Client: A tryptophan on one of my target's loops lies against several residues of my nanobody. The target is a NUDIX domain-containing protein from Streptomycetaceae.

Target sequence: MSKPWMPREEFVKTLPRALHGCGVLLFDPVGRLLLLHDSYSESRAAQGWPQRWWAPGGLLDAGEAPVDGARRELLEETGLRMDGPLVPIGVDFLPPAEGWPPVTTYFFCGGALTWQQVESITLSEEHDDHQFRQLSEWEDPLSSTMHGRLTALVAAHATGRQVILHCGRPM

Starting nanobody: EVQLVESGGGLVQPGRSLTLSCAASGSISSRRLMGWYRQAPGKQRELVAAIHGTSTEYADSVKGRFTISRDNAKNSIYLQMNSLRPEDTALYYCARLHHLDSLNFYWGQGTQVTVSS

In silico complex, binder last:
Amino acid sequence: MSKPWMPREEFVKTLPRALHGCGVLLFDPVGRLLLLHDSYSESRAAQGWPQRWWAPGGLLDAGEAPVDGARRELLEETGLRMDGPLVPIGVDFLPPAEGWPPVTTYFFCGGALTWQQVESITLSEEHDDHQFRQLSEWEDPLSSTMHGRLTALVAAHATGRQVILHCGRPM
Amino acid sequence: EVQLVESGGGLVQPGRSLTLSCAASGSISSRRLMGWYRQAPGKQRELVAAIHGTSTEYADSVKGRFTISRDNAKNSIYLQMNSLRPEDTALYYCARLHHLDSLNFYWGQGTQVTVSS
Repeated sequence: MSKPWMPREEFVKTLPRALHGCGVLLFDPVGRLLLLHDSYSESRAAQGWPQRWWAPGGLLDAGEAPVDGARRELLEETGLRMDGPLVPIGVDFLPPAEGWPPVTTYFFCGGALTWQQVESITLSEEHDDHQFRQLSEWEDPLSSTMHGRLTALVAAHATGRQVILHCGRPM
Repeated sequence: EVQLVESGGGLVQPGRSLTLSCAASGSISSRRLMGWYRQAPGKQRELVAAIHGTSTEYADSVKGRFTISRDNAKNSIYLQMNSLRPEDTALYYCARLHHLDSLNFYWGQGTQVTVSS
């Protein structure tokens, strides 16, 4: 007994689904890392403390290449128009949780901003602050998972390598 | 600060409809993953419906009865609930998920839906 082939559109619906995101690491001219502070009022965390500081980034639109999403999110969230290269530095995989599909986030490094670019940062309503700090100075404000993620990504960039992460941890 | 405020709950008879609203006090990017959760007394919180861009997902228990939608001009998302049943009785929460931390939710105080005769 053979099963009929289904139309392509129906077959595609049977395939595993994932969400895709992007993130961009940027530095000021003295090597301090940019993070943005989330404007959303804290209400509850499923576990642990709510994470409020993030690299510029977000989810990709349908059909959008990760580097294009990274440029778009950076412009939307900071007003920075980065026409130069964004160097891929890693990917982080979050498994399914709380009814959501898994999320794969592609990270890029845009290098050092000029001071003029730093001064031009204009945040959207989704963020109410931004800061540049040395990575070690980010440790206290961040969860250990987020700090570990950034540490791995910065190290990958410094060595010209790329890293694959699982929940912020190198594999 | 941006806050999420749920409304539209109430007491309704089985088979009736309700529309829940979730208004943000500021702009919500259409690219954020938003959803509705519910929690009945003595039960675990469960995802009811989710929206990201134009993509939607539903729990099996509500498929065909509930519809999630978004109005970007009003910074709001909605849950249209049709053919309500007593087992839909719960506190309903609007939630936002960050792409880097699926265990950290931003949600409001909830709106109560009670389905009984």

Consultant: That is the target's Trp100, numbering sequentially along each chain rather than by an antibody scheme. Every structure and outcome here is computed, not measured.

Client: Does the binder's Phe105Pro variant show enhanced affinity over the start?

Consultant: Yes, predicted affinity is enhanced, and this becomes the working design. In CDR3, phenylalanine rests against the target's Glu98 and Trp100; proline keeps only Glu98, while neighbouring binder Tyr106 gains target Ser43 and Gln47. Proline's constrained backbone may help arrange the loop.

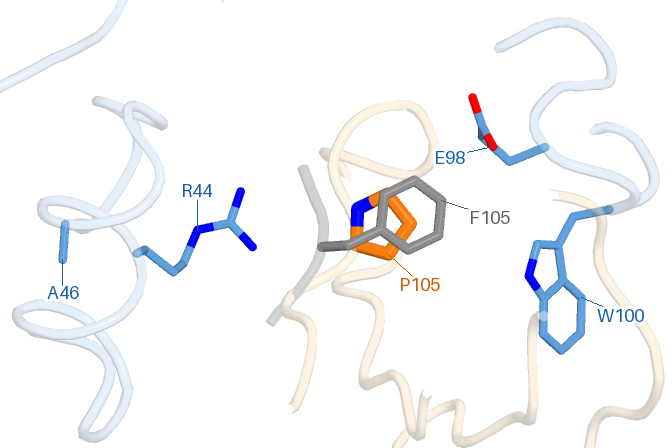
Phe105Pro, with the old side chain gray, the new one orange, and target residues including Glu98 and Trp100 blue. These views use one predicted model apiece and draw its polar contacts as dashes; the text goes by what most predictions agree on, which may be fewer bonds.

Client: Does His98Phe weaken the interaction?

Consultant: Yes, it greatly weakens the modelled interaction. This CDR3 histidine lies against target Trp54, whereas phenylalanine finds no lasting partner and the binder shifts. Histidine's smaller size or polar nitrogens may be needed here.

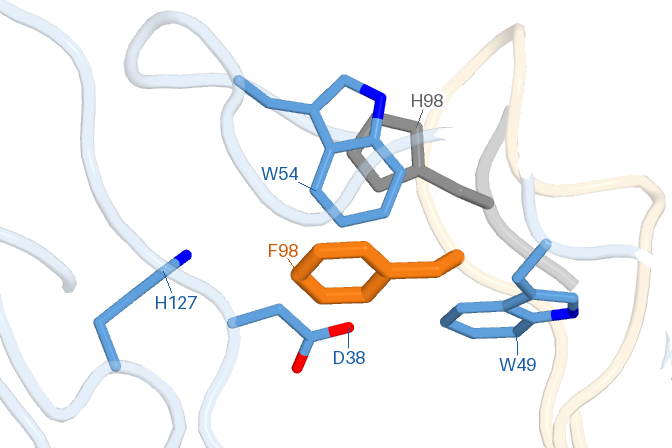
His98Phe with target Asp38, Trp49 and Trp54.

Client: Is Ser102Leu likely to be harmful to binding?

Consultant: No, it is predicted to be highly beneficial, and it joins the working design. The CDR3 serine only grazes target Leu94, Ala97 and Glu98. Leucine reaches target Trp100, and binder Leu103 gains target Glu98. Covering the indole ring with a hydrophobic side chain plausibly explains the gain.

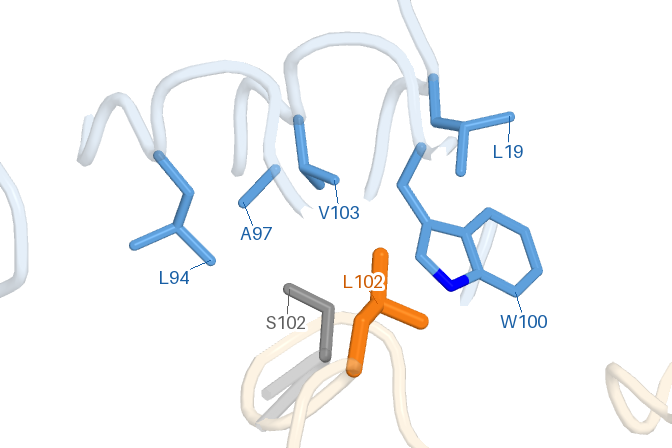
Ser102Leu with target Leu94, Ala97 and Trp100.

Client: Does His99Phe cost us anything in binding?

Consultant: No cost; predicted binding holds, though the working design keeps histidine. Both rings sit against the target's Gly58, Leu59 and Thr105, and phenylalanine trades target Val103 for Gly21 and Gly57. These glycine-rich strands seem to accept either flat ring from CDR3.

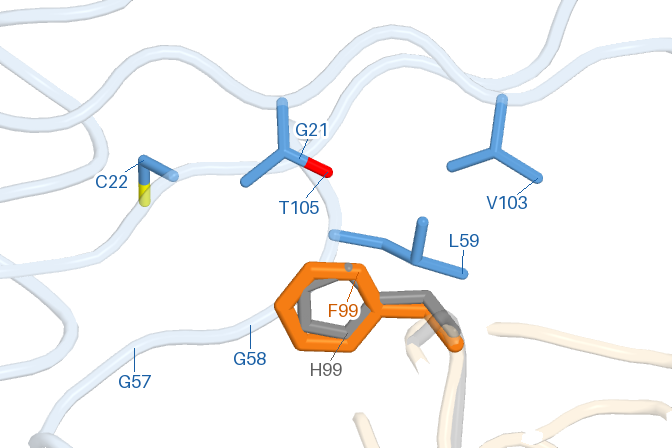
His99Phe with target Gly21, Gly58, Leu59 and Thr105.

Client: Does Ala50Trp + His52Ile + Asp101Phe enhance affinity over the working design?

Consultant: No, computed affinity is sharply diminished. In CDR2, tryptophan adds target Leu19 and Pro101 to alanine's Trp100 contact, while isoleucine stays on target Leu59. In CDR3, phenylalanine meets target Trp49, Trp54 and Met146 but forfeits aspartate's salt bridge to target Arg44. The added bulk may fit poorly, though no single change can be blamed.

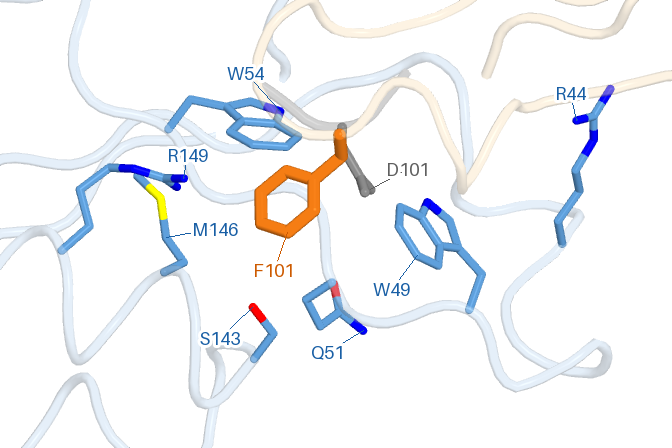
Asp101Phe with target Arg44, Trp49, Trp54 and Met146.

Client: Does Arg96Asn weaken the interaction?

Consultant: Yes, the predicted interaction weakens. This CDR3 arginine forms salt bridges with target Asp38 and Glu126. Asparagine keeps the contact with target Tyr40 and hydrogen-bonds to target Arg52, but that probably cannot replace the charge pairing.

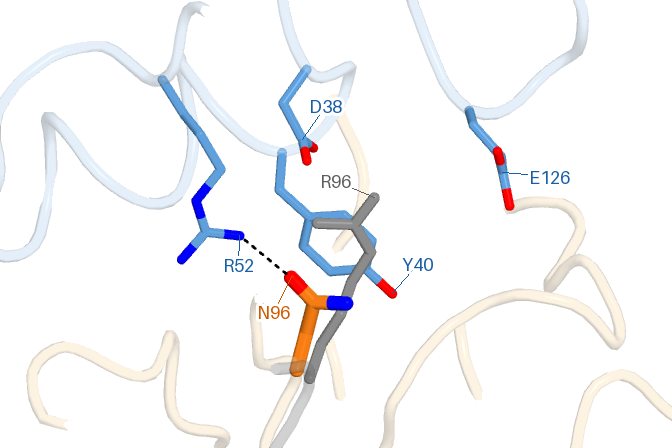
Arg96Asn with target Asp38, Tyr40, Arg52 and Glu126.

Client: Is Ser27Lys + His52Asp + Pro105Met likely to be harmful?

Consultant: Yes, it is expected to be very harmful. Lysine loses serine's side-chain hydrogen bond to target Glu125, bonding through its backbone instead. Aspartate moves from target Leu59 to Leu19, and methionine exchanges proline's backbone bond to target Trp49 for contact with Glu98. The whole binder also shifts, so the cause is hard to assign.

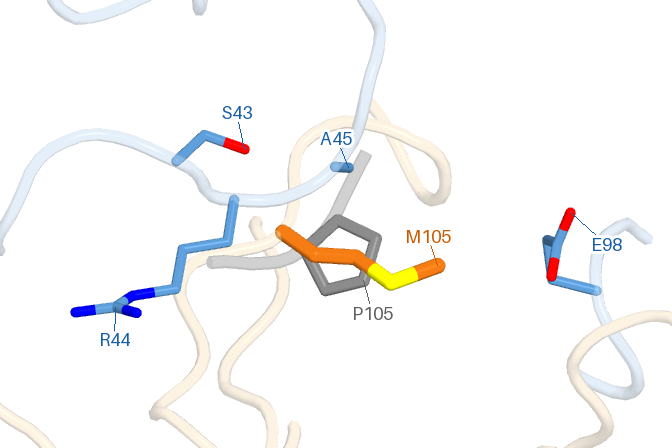
Pro105Met with target Ser43, Arg44 and Glu98.

Client: Does Glu57Leu + His99Tyr + Pro105Gly cost us anything?

Consultant: No, modelled binding holds, and the working design stays as it is. In CDR2, leucine swaps a salt bridge with target Arg17 for contact with target Trp100 and Pro101. Tyrosine hydrogen-bonds to the target backbone at Cys22 and Gly58, while glycine loses the bond to target Trp49. Gains and losses may cancel.

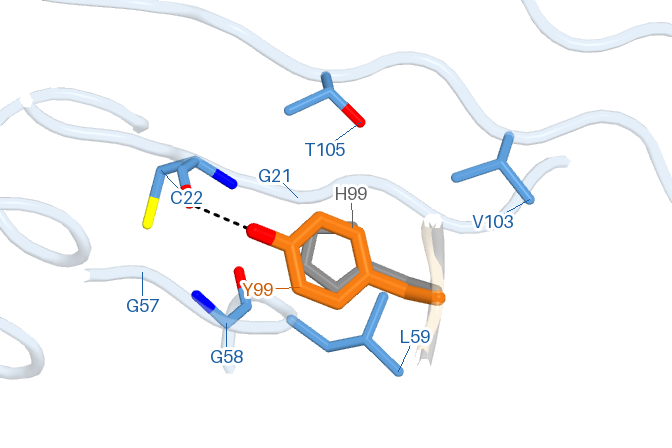
His99Tyr with target Cys22, Gly58 and Leu59.

Client: Does the Ser27Tyr candidate show enhanced affinity?

Consultant: No, predicted affinity is comparable, so serine stays. Tyrosine gives up the hydrogen bond to target Glu125 and leans on both that residue and target Glu126. This CDR1 position appears able to trade a polar bond for broader contact.

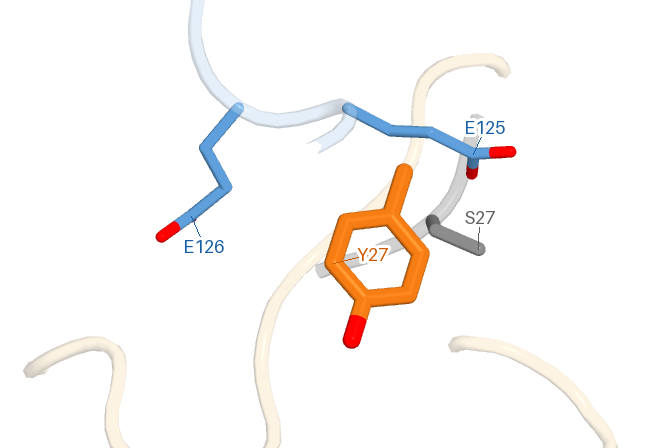
Ser27Tyr with target Glu125 and Glu126.

Client: Does Arg32Tyr + Leu100Met + Asp101Glu weaken the interaction?

Consultant: Yes, severely in the predictions. Tyrosine replaces CDR1's salt bridge to target Glu126 with hydrogen bonds to target Ser39 and the Glu125 backbone. Methionine retains leucine's target partners, Trp54, Thr105 and Phe107, and adds Arg149. Glutamate pairs with target Arg52 instead of Arg44. The lost positive charge is a suspect, but its effect is not isolated.

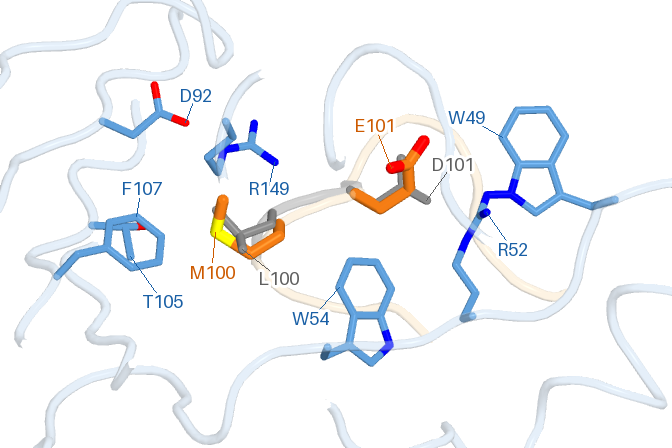
Leu100Met + Asp101Glu with target Arg52, Trp54, Phe107 and Arg149.

Client: Is Arg31Tyr likely to be harmful?

Consultant: Yes, the predicted harm is large. Tyrosine still touches target Asp61 and Arg72, but the CDR1 arginine's salt bridges to target Asp61 and Glu76 disappear. Those attractions apparently outweigh any repulsion from the target's nearby Arg72.

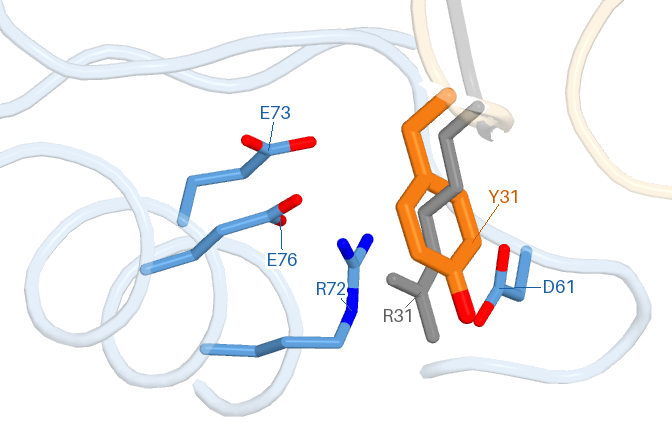
Arg31Tyr with target Asp61, Arg72 and Glu76.

Client: Does Ile28Val + Arg31Leu + Leu100Tyr cost us binding?

Consultant: Yes, much of the computed binding is lost. Valine drops isoleucine's faint contacts, leucine cannot make the salt bridges to target Asp61 and Glu76, and tyrosine keeps target Trp54 and Phe107 but loses Thr105. This fits a need for binder Arg31, although the other changes may contribute.

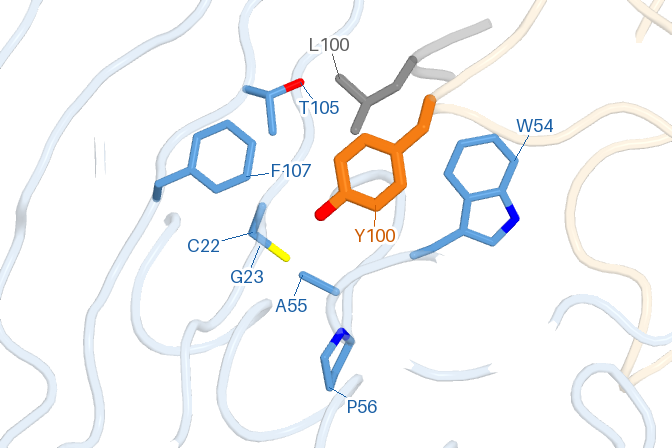
Leu100Tyr with target Trp54, Thr105 and Phe107.

Client: Does Glu57Leu + His99Phe + Asn104Arg show enhanced affinity?

Consultant: Yes, modelled affinity is enhanced, and all three enter the working design. Leucine gives up the salt bridge to target Arg17 and settles against target Trp100. Phenylalanine exchanges target Val103 for Gly21. Arginine keeps asparagine's contacts with target Arg44 and Trp49 and adds Pro50. His99Phe alone is neutral, so the gain presumably involves the other changes or the combination.

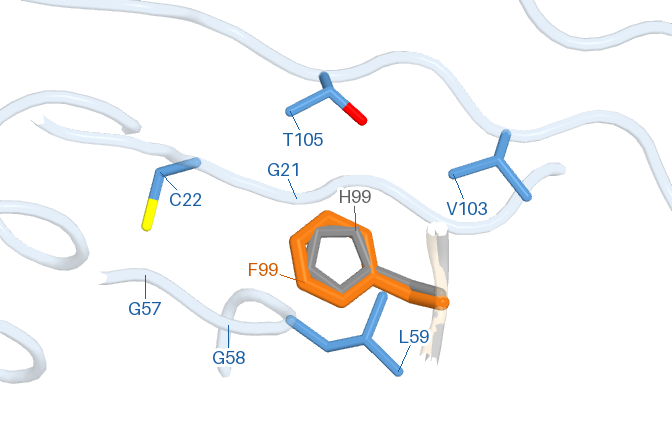
His99Phe with target Gly21, Gly58, Leu59 and Val103.

Client: Does Phe99Tyr weaken the interaction?

Consultant: No, the predicted interaction is essentially unaffected, and phenylalanine stays. Tyrosine occupies the same site and adds hydrogen bonds to the target backbone at Cys22 and Gly58. These may only repay the cost of taking its hydroxyl out of water.

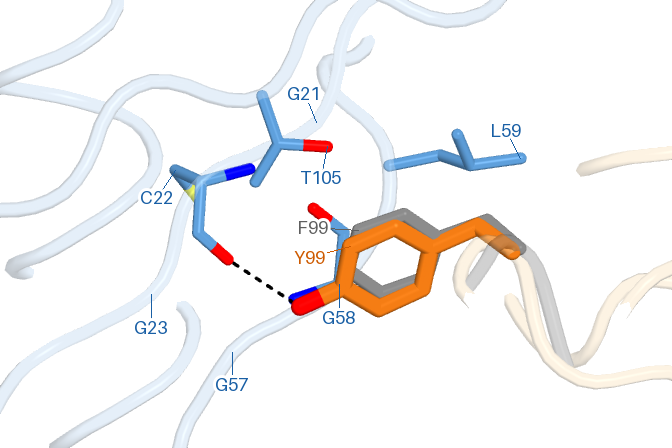
Phe99Tyr with target Gly21, Cys22 and Gly58.

Client: Is Asp101Pro likely to be harmful?

Consultant: Yes, it is computed to be very harmful. Aspartate rests against target Trp54, which proline only brushes. Aspartate has no salt bridge in this working design, so lost packing or a distorted CDR3 backbone is the likelier explanation.

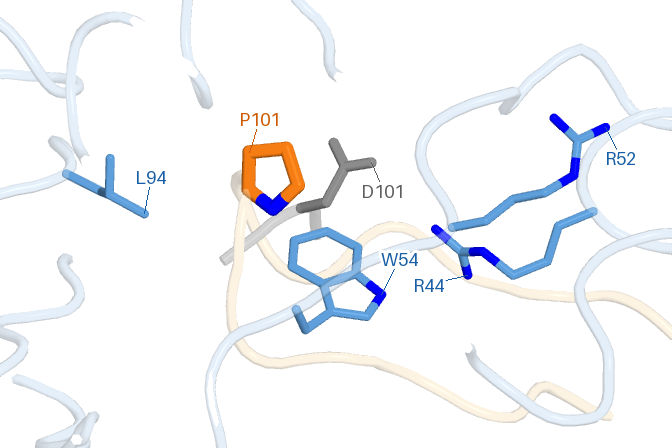
Asp101Pro with target Arg44, Trp54 and Leu94.

Client: Does Arg32Ser + Leu33Phe + Phe99Ser cost us anything?

Consultant: Yes, predicted binding drops. Binder Ser32 makes a hydrogen bond to target Glu126 in place of a salt bridge, and binder Phe33 adds target Leu19. Binder Ser99 keeps only target Leu59, leaving Gly21, Gly58 and Thr105. Either serine could account for the loss, but the changes are not separated.

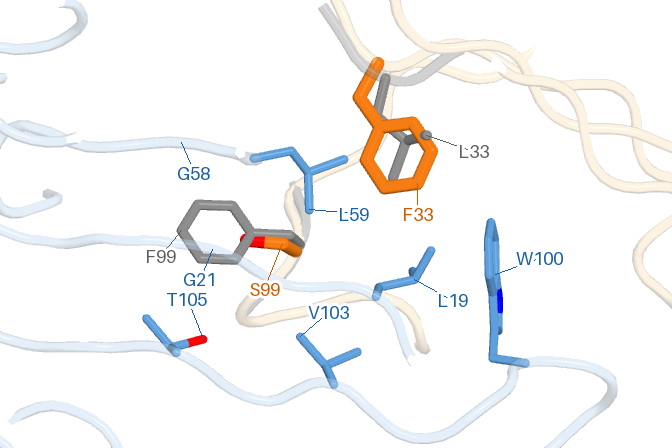
Phe99Ser + Leu33Phe with target Leu19, Leu59 and Trp100.

Client: Does the Arg104Gln candidate show enhanced affinity?

Consultant: No, expected affinity is comparable, so arginine remains. Glutamine preserves the backbone bond to target Arg44 and the contact with target Trp49, trading target Pro50 for a hydrogen bond to Arg52. Positive charge seems unnecessary here.

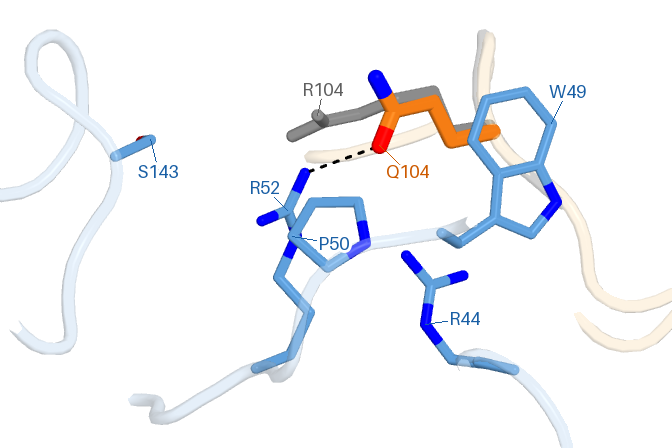
Arg104Gln with target Arg44, Trp49, Pro50 and Arg52.

Client: Does Phe99Asp weaken the interaction?

Consultant: Yes, the modelled interaction weakens. Aspartate hydrogen-bonds to the backbone of target Leu59 but loses target Gly21 and Thr105, and brings a negative charge near target Glu73. Poorer filling and repulsion probably both matter.

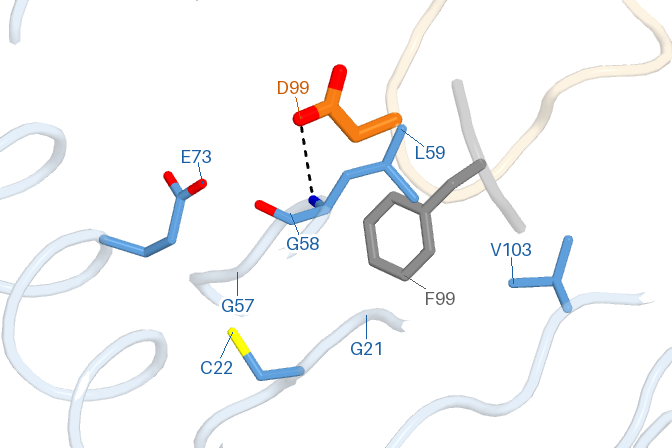
Phe99Asp with target Gly58, Leu59 and Glu73.

Client: Which candidate ranks best overall?

Consultant: The one carrying Glu57Leu + His99Phe + Ser102Leu + Asn104Arg + Phe105Pro, which is predicted to bind far better than the start, with a confidently modelled interface.

Its sequence: EVQLVESGGGLVQPGRSLTLSCAASGSISSRRLMGWYRQAPGKQRELVAAIHGTSTLYADSVKGRFTISRDNAKNSIYLQMNSLRPEDTALYYCARLHFLDLLRPYWGQGTQVTVSS

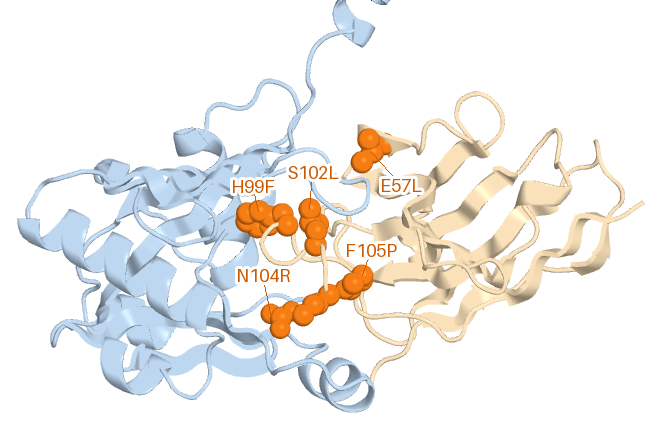
The whole final complex, with the target pale blue, the binder pale orange and side chains that differ from the start as orange spheres.

Client: So what does this target want from a binder?

Consultant: The predictions favor hydrophobic cover for target Trp100. Binder Leu102 is the clearest case, and the binder's Leu33, Leu47, Ala50, Leu57 and Leu97 surround the same residue. They also favor positive charge facing the target's acids: binder Arg31 for Asp61 and Glu76, and binder Arg96 for Asp38 and Glu126. Binder Arg32 may help too, though it is only ever replaced in combinations.

In CDR3, they favor the binder's His98, Leu100 and Asp101 against target Trp54, and a ring at position 99, where histidine, phenylalanine and tyrosine fare alike. Proline outranks phenylalanine at binder position 105, while positions 27 and 104 allow some variety.

For predicted binding, avoid neutralizing the salt-bridging arginines, and avoid phenylalanine at binder position 98, aspartate at 99 and proline at 101.